# An antibody Fv against a MoaD/ThiS family protein

The surface covered by the starting antibody centred on the C-terminal tail of the target, a MoaD/ThiS family protein from Pseudomonadota. This tail ran from a hydrophobic stretch of isoleucines and prolines into a string of glycines, with an early loop and a strand lying alongside. All structures and binding effects described here were computed, and none was measured.

Target sequence: MKIKIKLFGNCKDIFHAPVLQINFAKGAKVKNIRNKLIEIIEKKYSSNKAYKDLIKKSAFCSEHDEIVNDTYVLNKDKMISIIPPIGGG

Starting Fv: VH: EVQLQESGPSLVKPSQTLSLTCSVTGDSITSYYRNWIRKFPGNKLEYMGYILPNGNPFYNPSLESRISITRDTSKNQYYLQLNSVTTEDTATYFCARLDYRPNLLYWGQGTTLTVSS VL: QAVVTQESALTTSPGETVTLTCRSSTGAVTTGNYANWVQEKPDHLFTGLIGGTSNRAPGVPARFSGSLIGDKAALTITGAQTEDEAIYFCALAQNNRVVFGGGTKLTVL

Numbering is sequential along each chain and follows no antibody scheme. Binder residues carry the label HC (heavy chain) or LC (light chain), and unlabelled residues belong to the target. Each candidate was made from the template, meaning the best design so far, and compared with it.

## The heavy-chain face and its neighbours

The first candidate combined L to W at HC position 52 with N to D at LC position 96. HC L52 had rested on P85, while LC N96 had hydrogen-bonded to the backbone of G87 and G88. Together, the swaps were predicted to make the antibody bind far worse. No reliable pose emerged. Extra bulk beside P85 or a new charge beside the tail could each have been responsible.

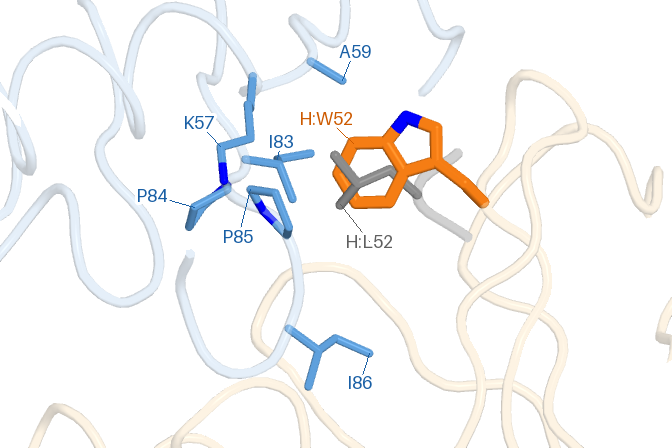
L to W at HC position 52 near target P85, with the old side chain gray, the new one orange and target residues blue. The close-ups each come from a single predicted structure, whose polar contacts are dashed; only those that persist from model to model count as bonds in the text.

Next came T to V at HC position 30, where the threonine had only grazed I67. It seemed from the model that this variant bound about as strongly as the template. Valine grazed I67 too, suggesting that the hydroxyl mattered little at this edge. The swap was not kept.

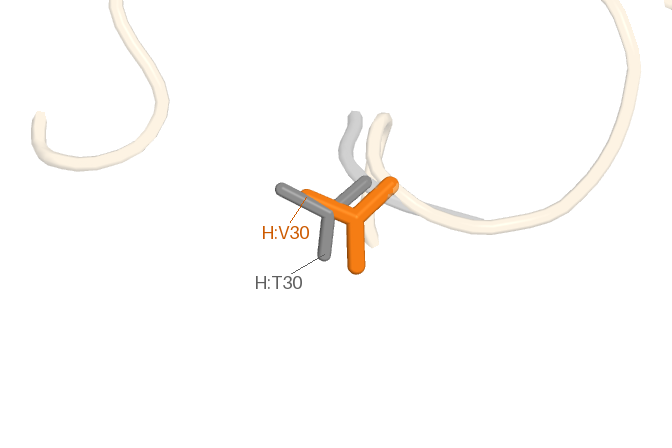
T to V at HC position 30, with no target residue near enough to be drawn.

Y to M at HC position 50 was paired with L to F at HC position 52. Both old residues had lain against P85, and the tyrosine had also packed on I86 and hydrogen-bonded to its backbone. This variant was dropped, with much weaker predicted binding. Its placement was uncertain. Methionine lacks the ring and hydroxyl of tyrosine, while phenylalanine may have crowded the site.

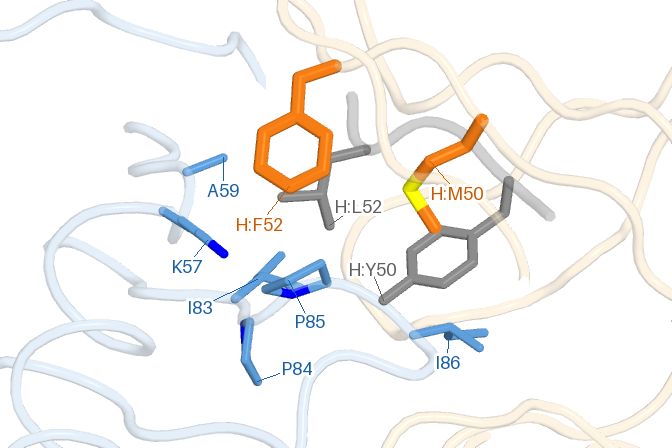
Y to M at HC position 50 and L to F at HC position 52, beside target P85 and I86.

Another candidate carried N to V at HC position 54 and F to E at HC position 58. The asparagine had touched A59, and the phenylalanine had covered K57 and P85. Following these swaps, the target was expected to be bound far worse than by the template. The model found no convincing complex. Glutamate can pair with lysine, but it may have been a poor substitute for a ring against proline; the valine could also have contributed.

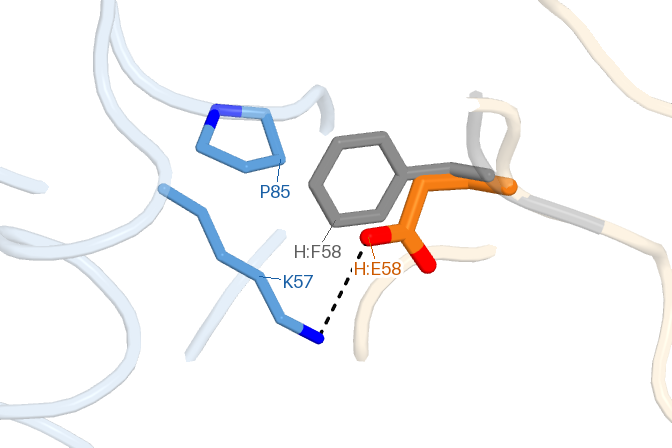
F to E at HC position 58, near target K57 and P85.

D to G at HC position 99 came with N to S at LC position 96. HC D99 had made no lasting target contact, whereas LC N96 had held the backbone of G87 and G88. With these swaps, the modelled complex formed far less readily. Serine retained the bond to G87 but lost the one to G88. Glycine might also have loosened CDR-H3, since a residue can support a loop without touching the target.

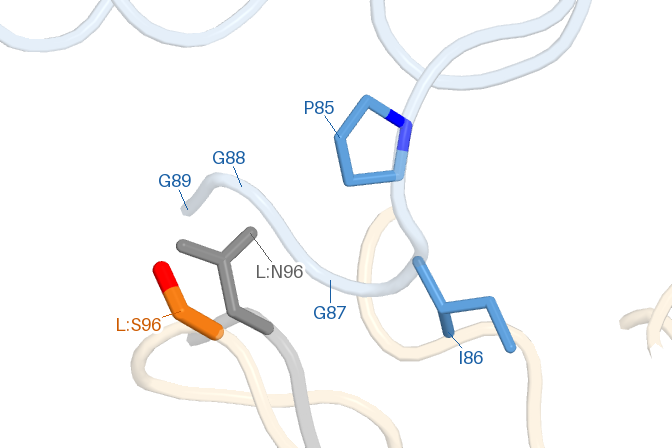
N to S at LC position 96, alongside target P85 through G89.

N to L at HC position 54 was then tested alone, replacing the residue against A59. The predicted outcome was a large loss of affinity, and no dependable pose remained. A nonpolar side chain might look suitable beside alanine, but this result and the valine candidate suggested that the site needed asparagine's shape or polarity, perhaps to support the CDR-H2 turn.

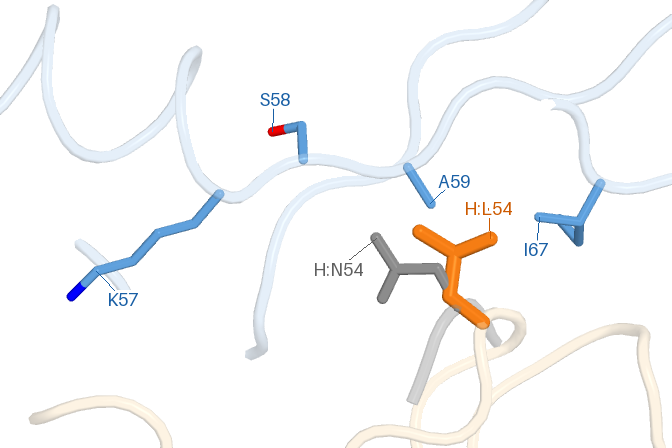
N to L at HC position 54, near target K57, S58, A59 and I67.

P to W at HC position 53 accompanied F to W at HC position 58. The proline had nestled against I67 and I83, and the phenylalanine against K57 and P85. The pair made the antibody bind far worse in the prediction. Its position on the target was unresolved. The large indole rings may not have fitted, and removing proline also removed a constraint on the loop's backbone.

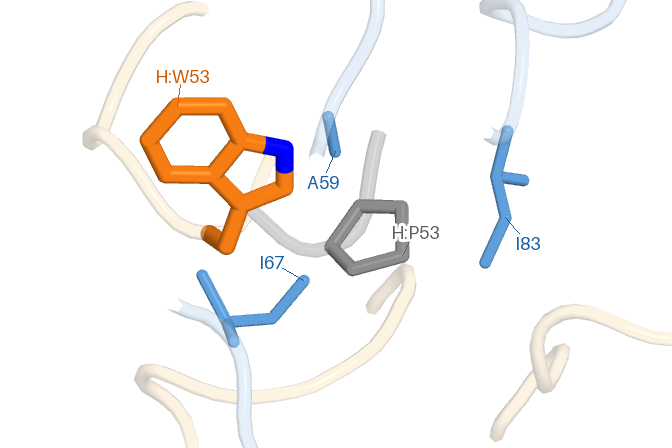
P to W at HC position 53, near target A59, I67 and I83.

The next candidate had Y to L at HC position 33 and L to A at HC position 52. HC Y33 had packed against I83 and I86 and hydrogen-bonded to the P84 backbone; HC L52 had touched P85. This variant appeared in the calculations to bind much less strongly than the template. No trustworthy pose was found. Both side chains shrank and a hydroxyl disappeared, plausibly leaving the tail poorly supported.

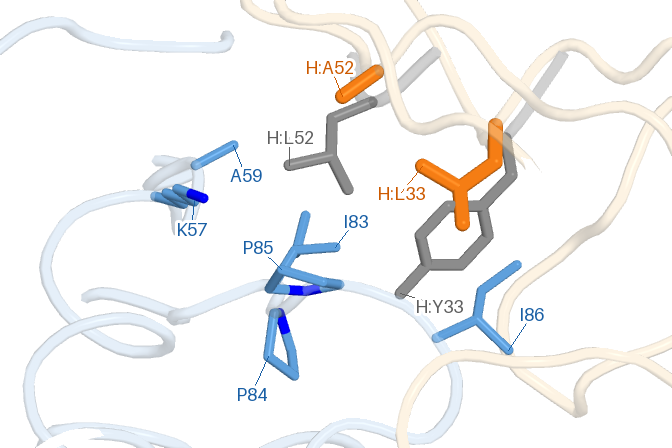
Y to L at HC position 33 and L to A at HC position 52, overlaid on the earlier design's pose near target I83 through I86.

Y to A at HC position 50 was combined with F to L at HC position 58. The old rings had both contacted P85, with the tyrosine also holding I86 and the phenylalanine reaching K57. The variant was discarded, as its predicted binding was far poorer. It had no well-defined pose. Aromatic faces pack well against proline, so losing them was a likely cause, although the swaps could not be judged separately.

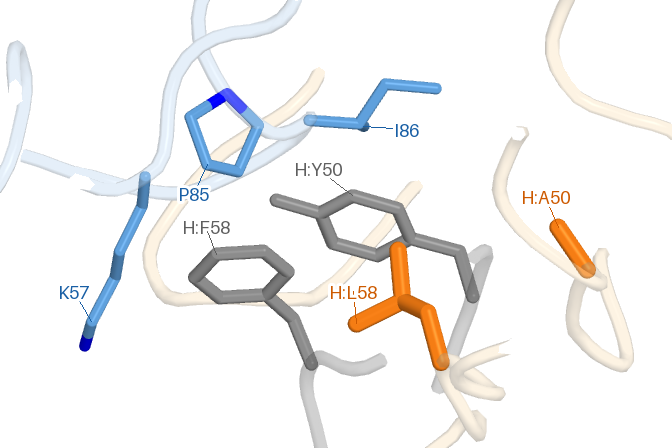
Y to A at HC position 50 and F to L at HC position 58, near target K57, P85 and I86.

## Both sides of the tail

N to G at LC position 96 removed the side chain of the residue that had bonded to G87 and G88. After this swap, the target was expected to be bound better than by the template, and the candidate took its place. The backbone bond to G87 survived, the G88 bond vanished, and LC Y34 gained a hydrogen bond to D13. The G88 bond was evidently dispensable, and the light chain may have settled more favorably against the target.

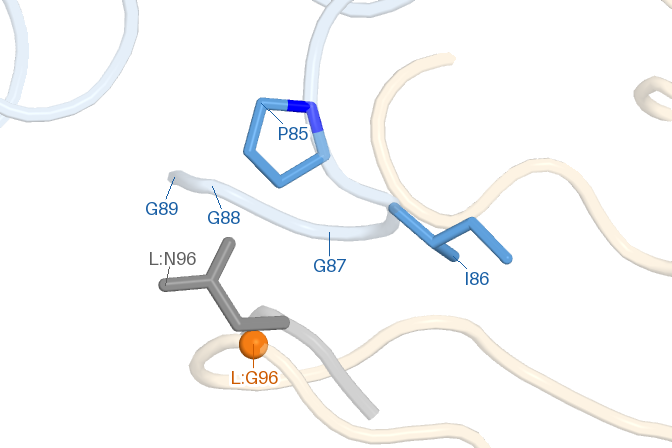
N to G at LC position 96, alongside target P85 through G89.

L to F at HC position 52 was now tried alone. In this template, the leucine only brushed K57, I83, P84 and P85. Upon the swap, the complex was computed to form far less readily. Phenylalanine packed against A59, I83, P84 and P85, but HC P53 lost its packing on I83 and HC F58 lost its packing on K57. The ring probably gained its contacts by displacing its neighbours.

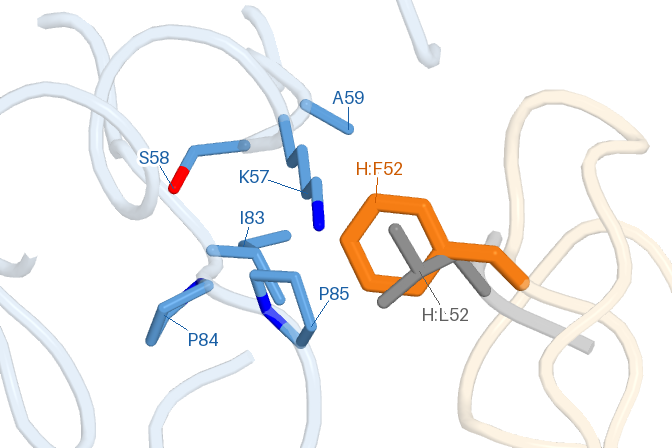
L to F at HC position 52, among target K57, S58, A59 and I83 through P85.

G to S at LC position 32 came with G to Y at LC position 96. The former glycine had skimmed N10 and D13, and the latter had bonded to the G87 backbone. The prediction was a gain of affinity, making this the new template.

LC Y96 kept the G87 bond, packed against K57, P85 and G88, and hydrogen-bonded to D53 and the L54 backbone. LC S32 bonded to D13, while LC Y34 lost its bonds to N10 and D13. HC L52 reached A59, and HC R101 bonded to the L7 backbone, close to the like charge of K6. Tyrosine's bridge from the tail to the neighbouring helix was a plausible source of the gain, though it was not tested alone.

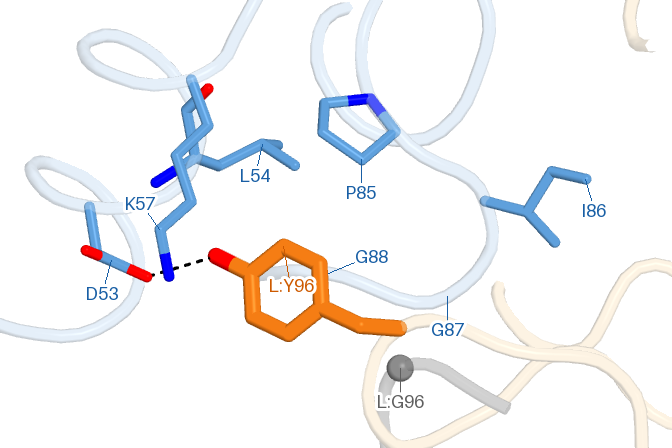
G to Y at LC position 96, near target D53, L54, K57 and P85 through G88.

Y to D at HC position 33 replaced the ring that had lain against I83 and I86 and bonded to P84. This swap was predicted to make binding far worse, and the model could not place the antibody reliably. A short, charged side chain probably could neither cover the isoleucines nor reach the backbone.

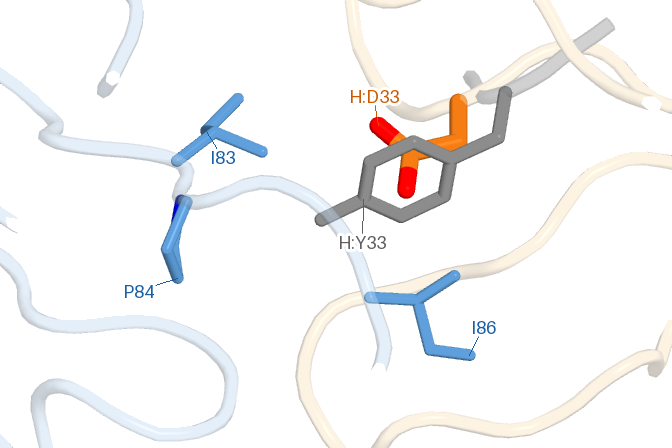
Y to D at HC position 33, near target I83, P84 and I86.

L to D at HC position 52 was joined by P to L at HC position 53. The leucine had been touching A59, and the proline I67 and I83. The variant seemed, by computation, to bind much less strongly than the template. No credible pose resulted. Charge on a nonpolar patch, lost loop rigidity, or both could have explained this.

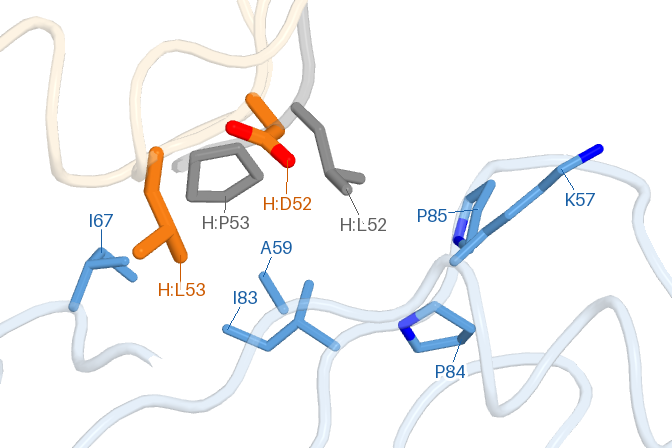
L to D at HC position 52 and P to L at HC position 53, overlaid on the earlier design's pose near target A59, I67, I83 and P85.

## The tail and the surrounding rim

Q to H at LC position 94 was paired with Y to H at LC position 96. The glutamine had grazed G87, while the tyrosine had linked the tail to D53, L54 and K57. This variant was set aside, with far weaker predicted binding. LC H94 only skimmed G87 and G88. LC H96 still bonded to D53 and packed on L54 and P85, but lost the L54 hydrogen bond, and its backbone bond moved from G87 to I86. HC L52 and HC R101 lost contacts too. The shorter ring may have shifted the tail, though either swap could have mattered.

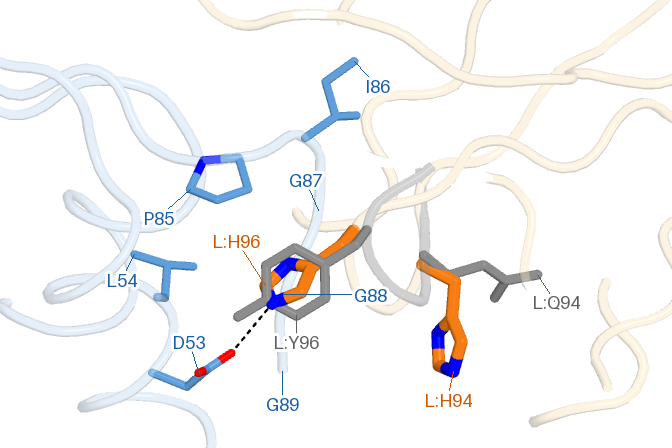
Q to H at LC position 94 and Y to H at LC position 96, near target D53, L54 and P85 through G89.

Another candidate carried T to R at HC position 30 and Y to R at LC position 34. The threonine had brushed I67; the tyrosine had packed on G9 and bonded to its backbone. Following these swaps, the target was expected to be bound about as well as by the template, which stayed. HC R30 remained peripheral. LC R34 preserved the G9 contacts and formed a salt bridge with D13, but approached the positive K12. HC R101 lost its L7 bond and moved away from K6 and K12. Gains and losses may have cancelled.

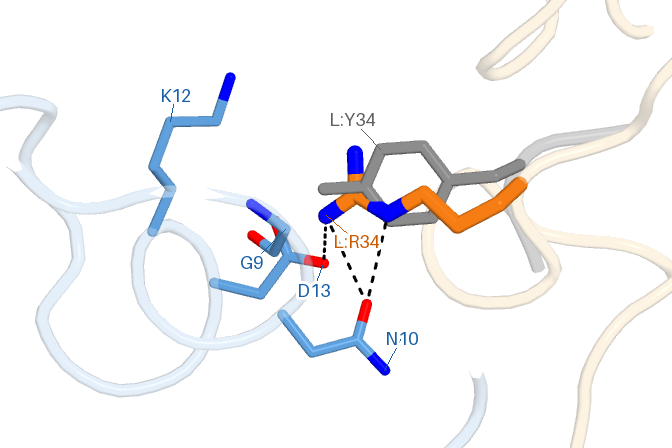
Y to R at LC position 34, near target G9, N10, K12 and D13.

P to T at HC position 102 came with S to G at LC position 32. The proline had made no lasting target contact, and the serine had bonded to D13. With this pair, the modelled complex formed more readily, and the candidate became the template. HC T102 had no steady contact either, and LC G32 merely skimmed N10 and D13. HC Y50 lost its packing on P85, while HC R101 left K6 and the L7 backbone. Reduced charge repulsion or a relaxed CDR-H3 might have helped, but the contacts gave no clear explanation.

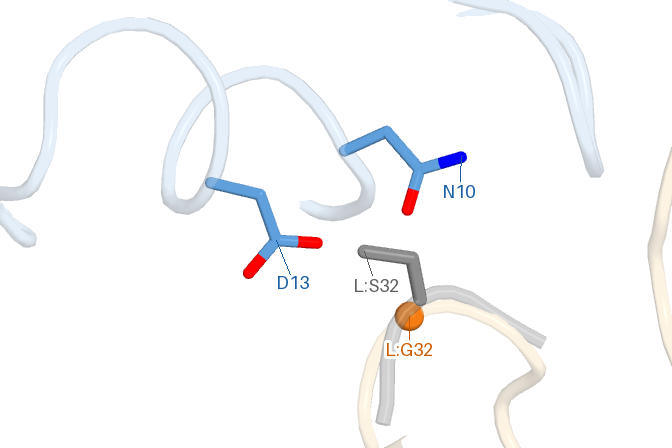
S to G at LC position 32, near target N10 and D13.

Y to W at HC position 50 replaced the residue that had packed on I86 and bonded to its backbone. The predicted outcome was essentially no change in affinity, so the template stood. Tryptophan lost the hydrogen bond but covered both P85 and I86, suggesting that broader aromatic packing compensated.

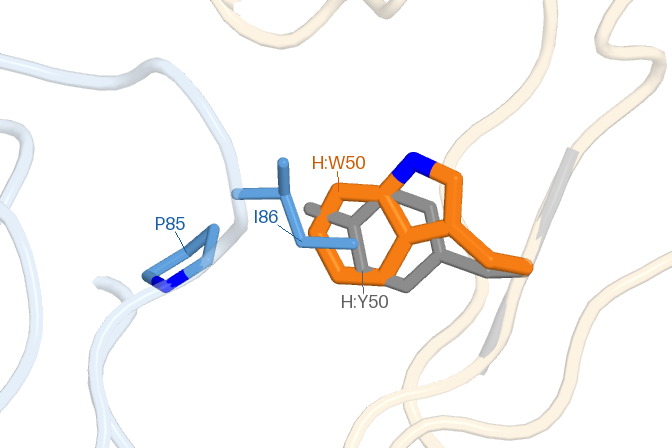
Y to W at HC position 50, beside target P85 and I86.

## The whole interface

The best design differed from the start by P to T at HC position 102 and N to Y at LC position 96. It had a confidently modelled interface and was predicted to bind far better than the starting antibody.

Final Fv: VH: EVQLQESGPSLVKPSQTLSLTCSVTGDSITSYYRNWIRKFPGNKLEYMGYILPNGNPFYNPSLESRISITRDTSKNQYYLQLNSVTTEDTATYFCARLDYRTNLLYWGQGTTLTVSS VL: QAVVTQESALTTSPGETVTLTCRSSTGAVTTGNYANWVQEKPDHLFTGLIGGTSNRAPGVPARFSGSLIGDKAALTITGAQTEDEAIYFCALAQNYRVVFGGGTKLTVL

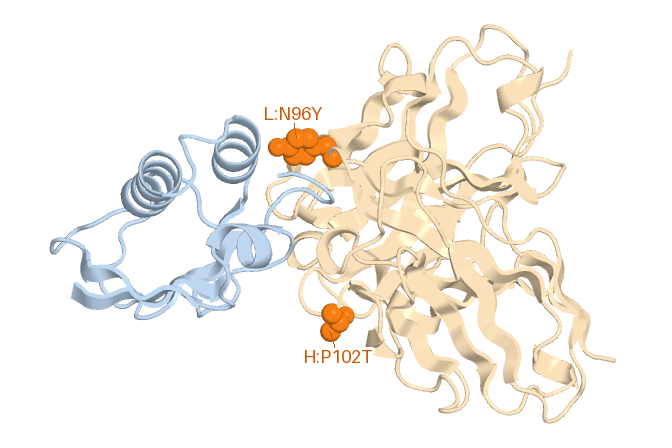
The final complex, with the target pale blue, the binder pale orange and side chains that differ from the start as orange spheres.

The predictions favored aromatic cover for the I83 to I86 stretch, combined with hydrogen bonds to the tail's backbone. That meant tyrosine at HC 33, tyrosine or tryptophan at HC 50, and tyrosine at LC 96 reaching across to D53 and L54. HC L52, P53, N54 and F58 were best left alone, although only positions 52 and 54 were probed individually. HC L98 on I86, HC Y100 and R101 on F8, and LC N95 on G87 completed the grip but were never varied.

The rim appeared more forgiving: HC 30 accepted valine or arginine, and LC 34 held G9 with tyrosine or arginine. The changes to avoid were charge or smaller side chains against the hydrophobic stretch, extra bulk at HC 52, and aliphatic replacements for HC N54. New contacts were worth pursuing only when the surrounding fit was predicted to hold.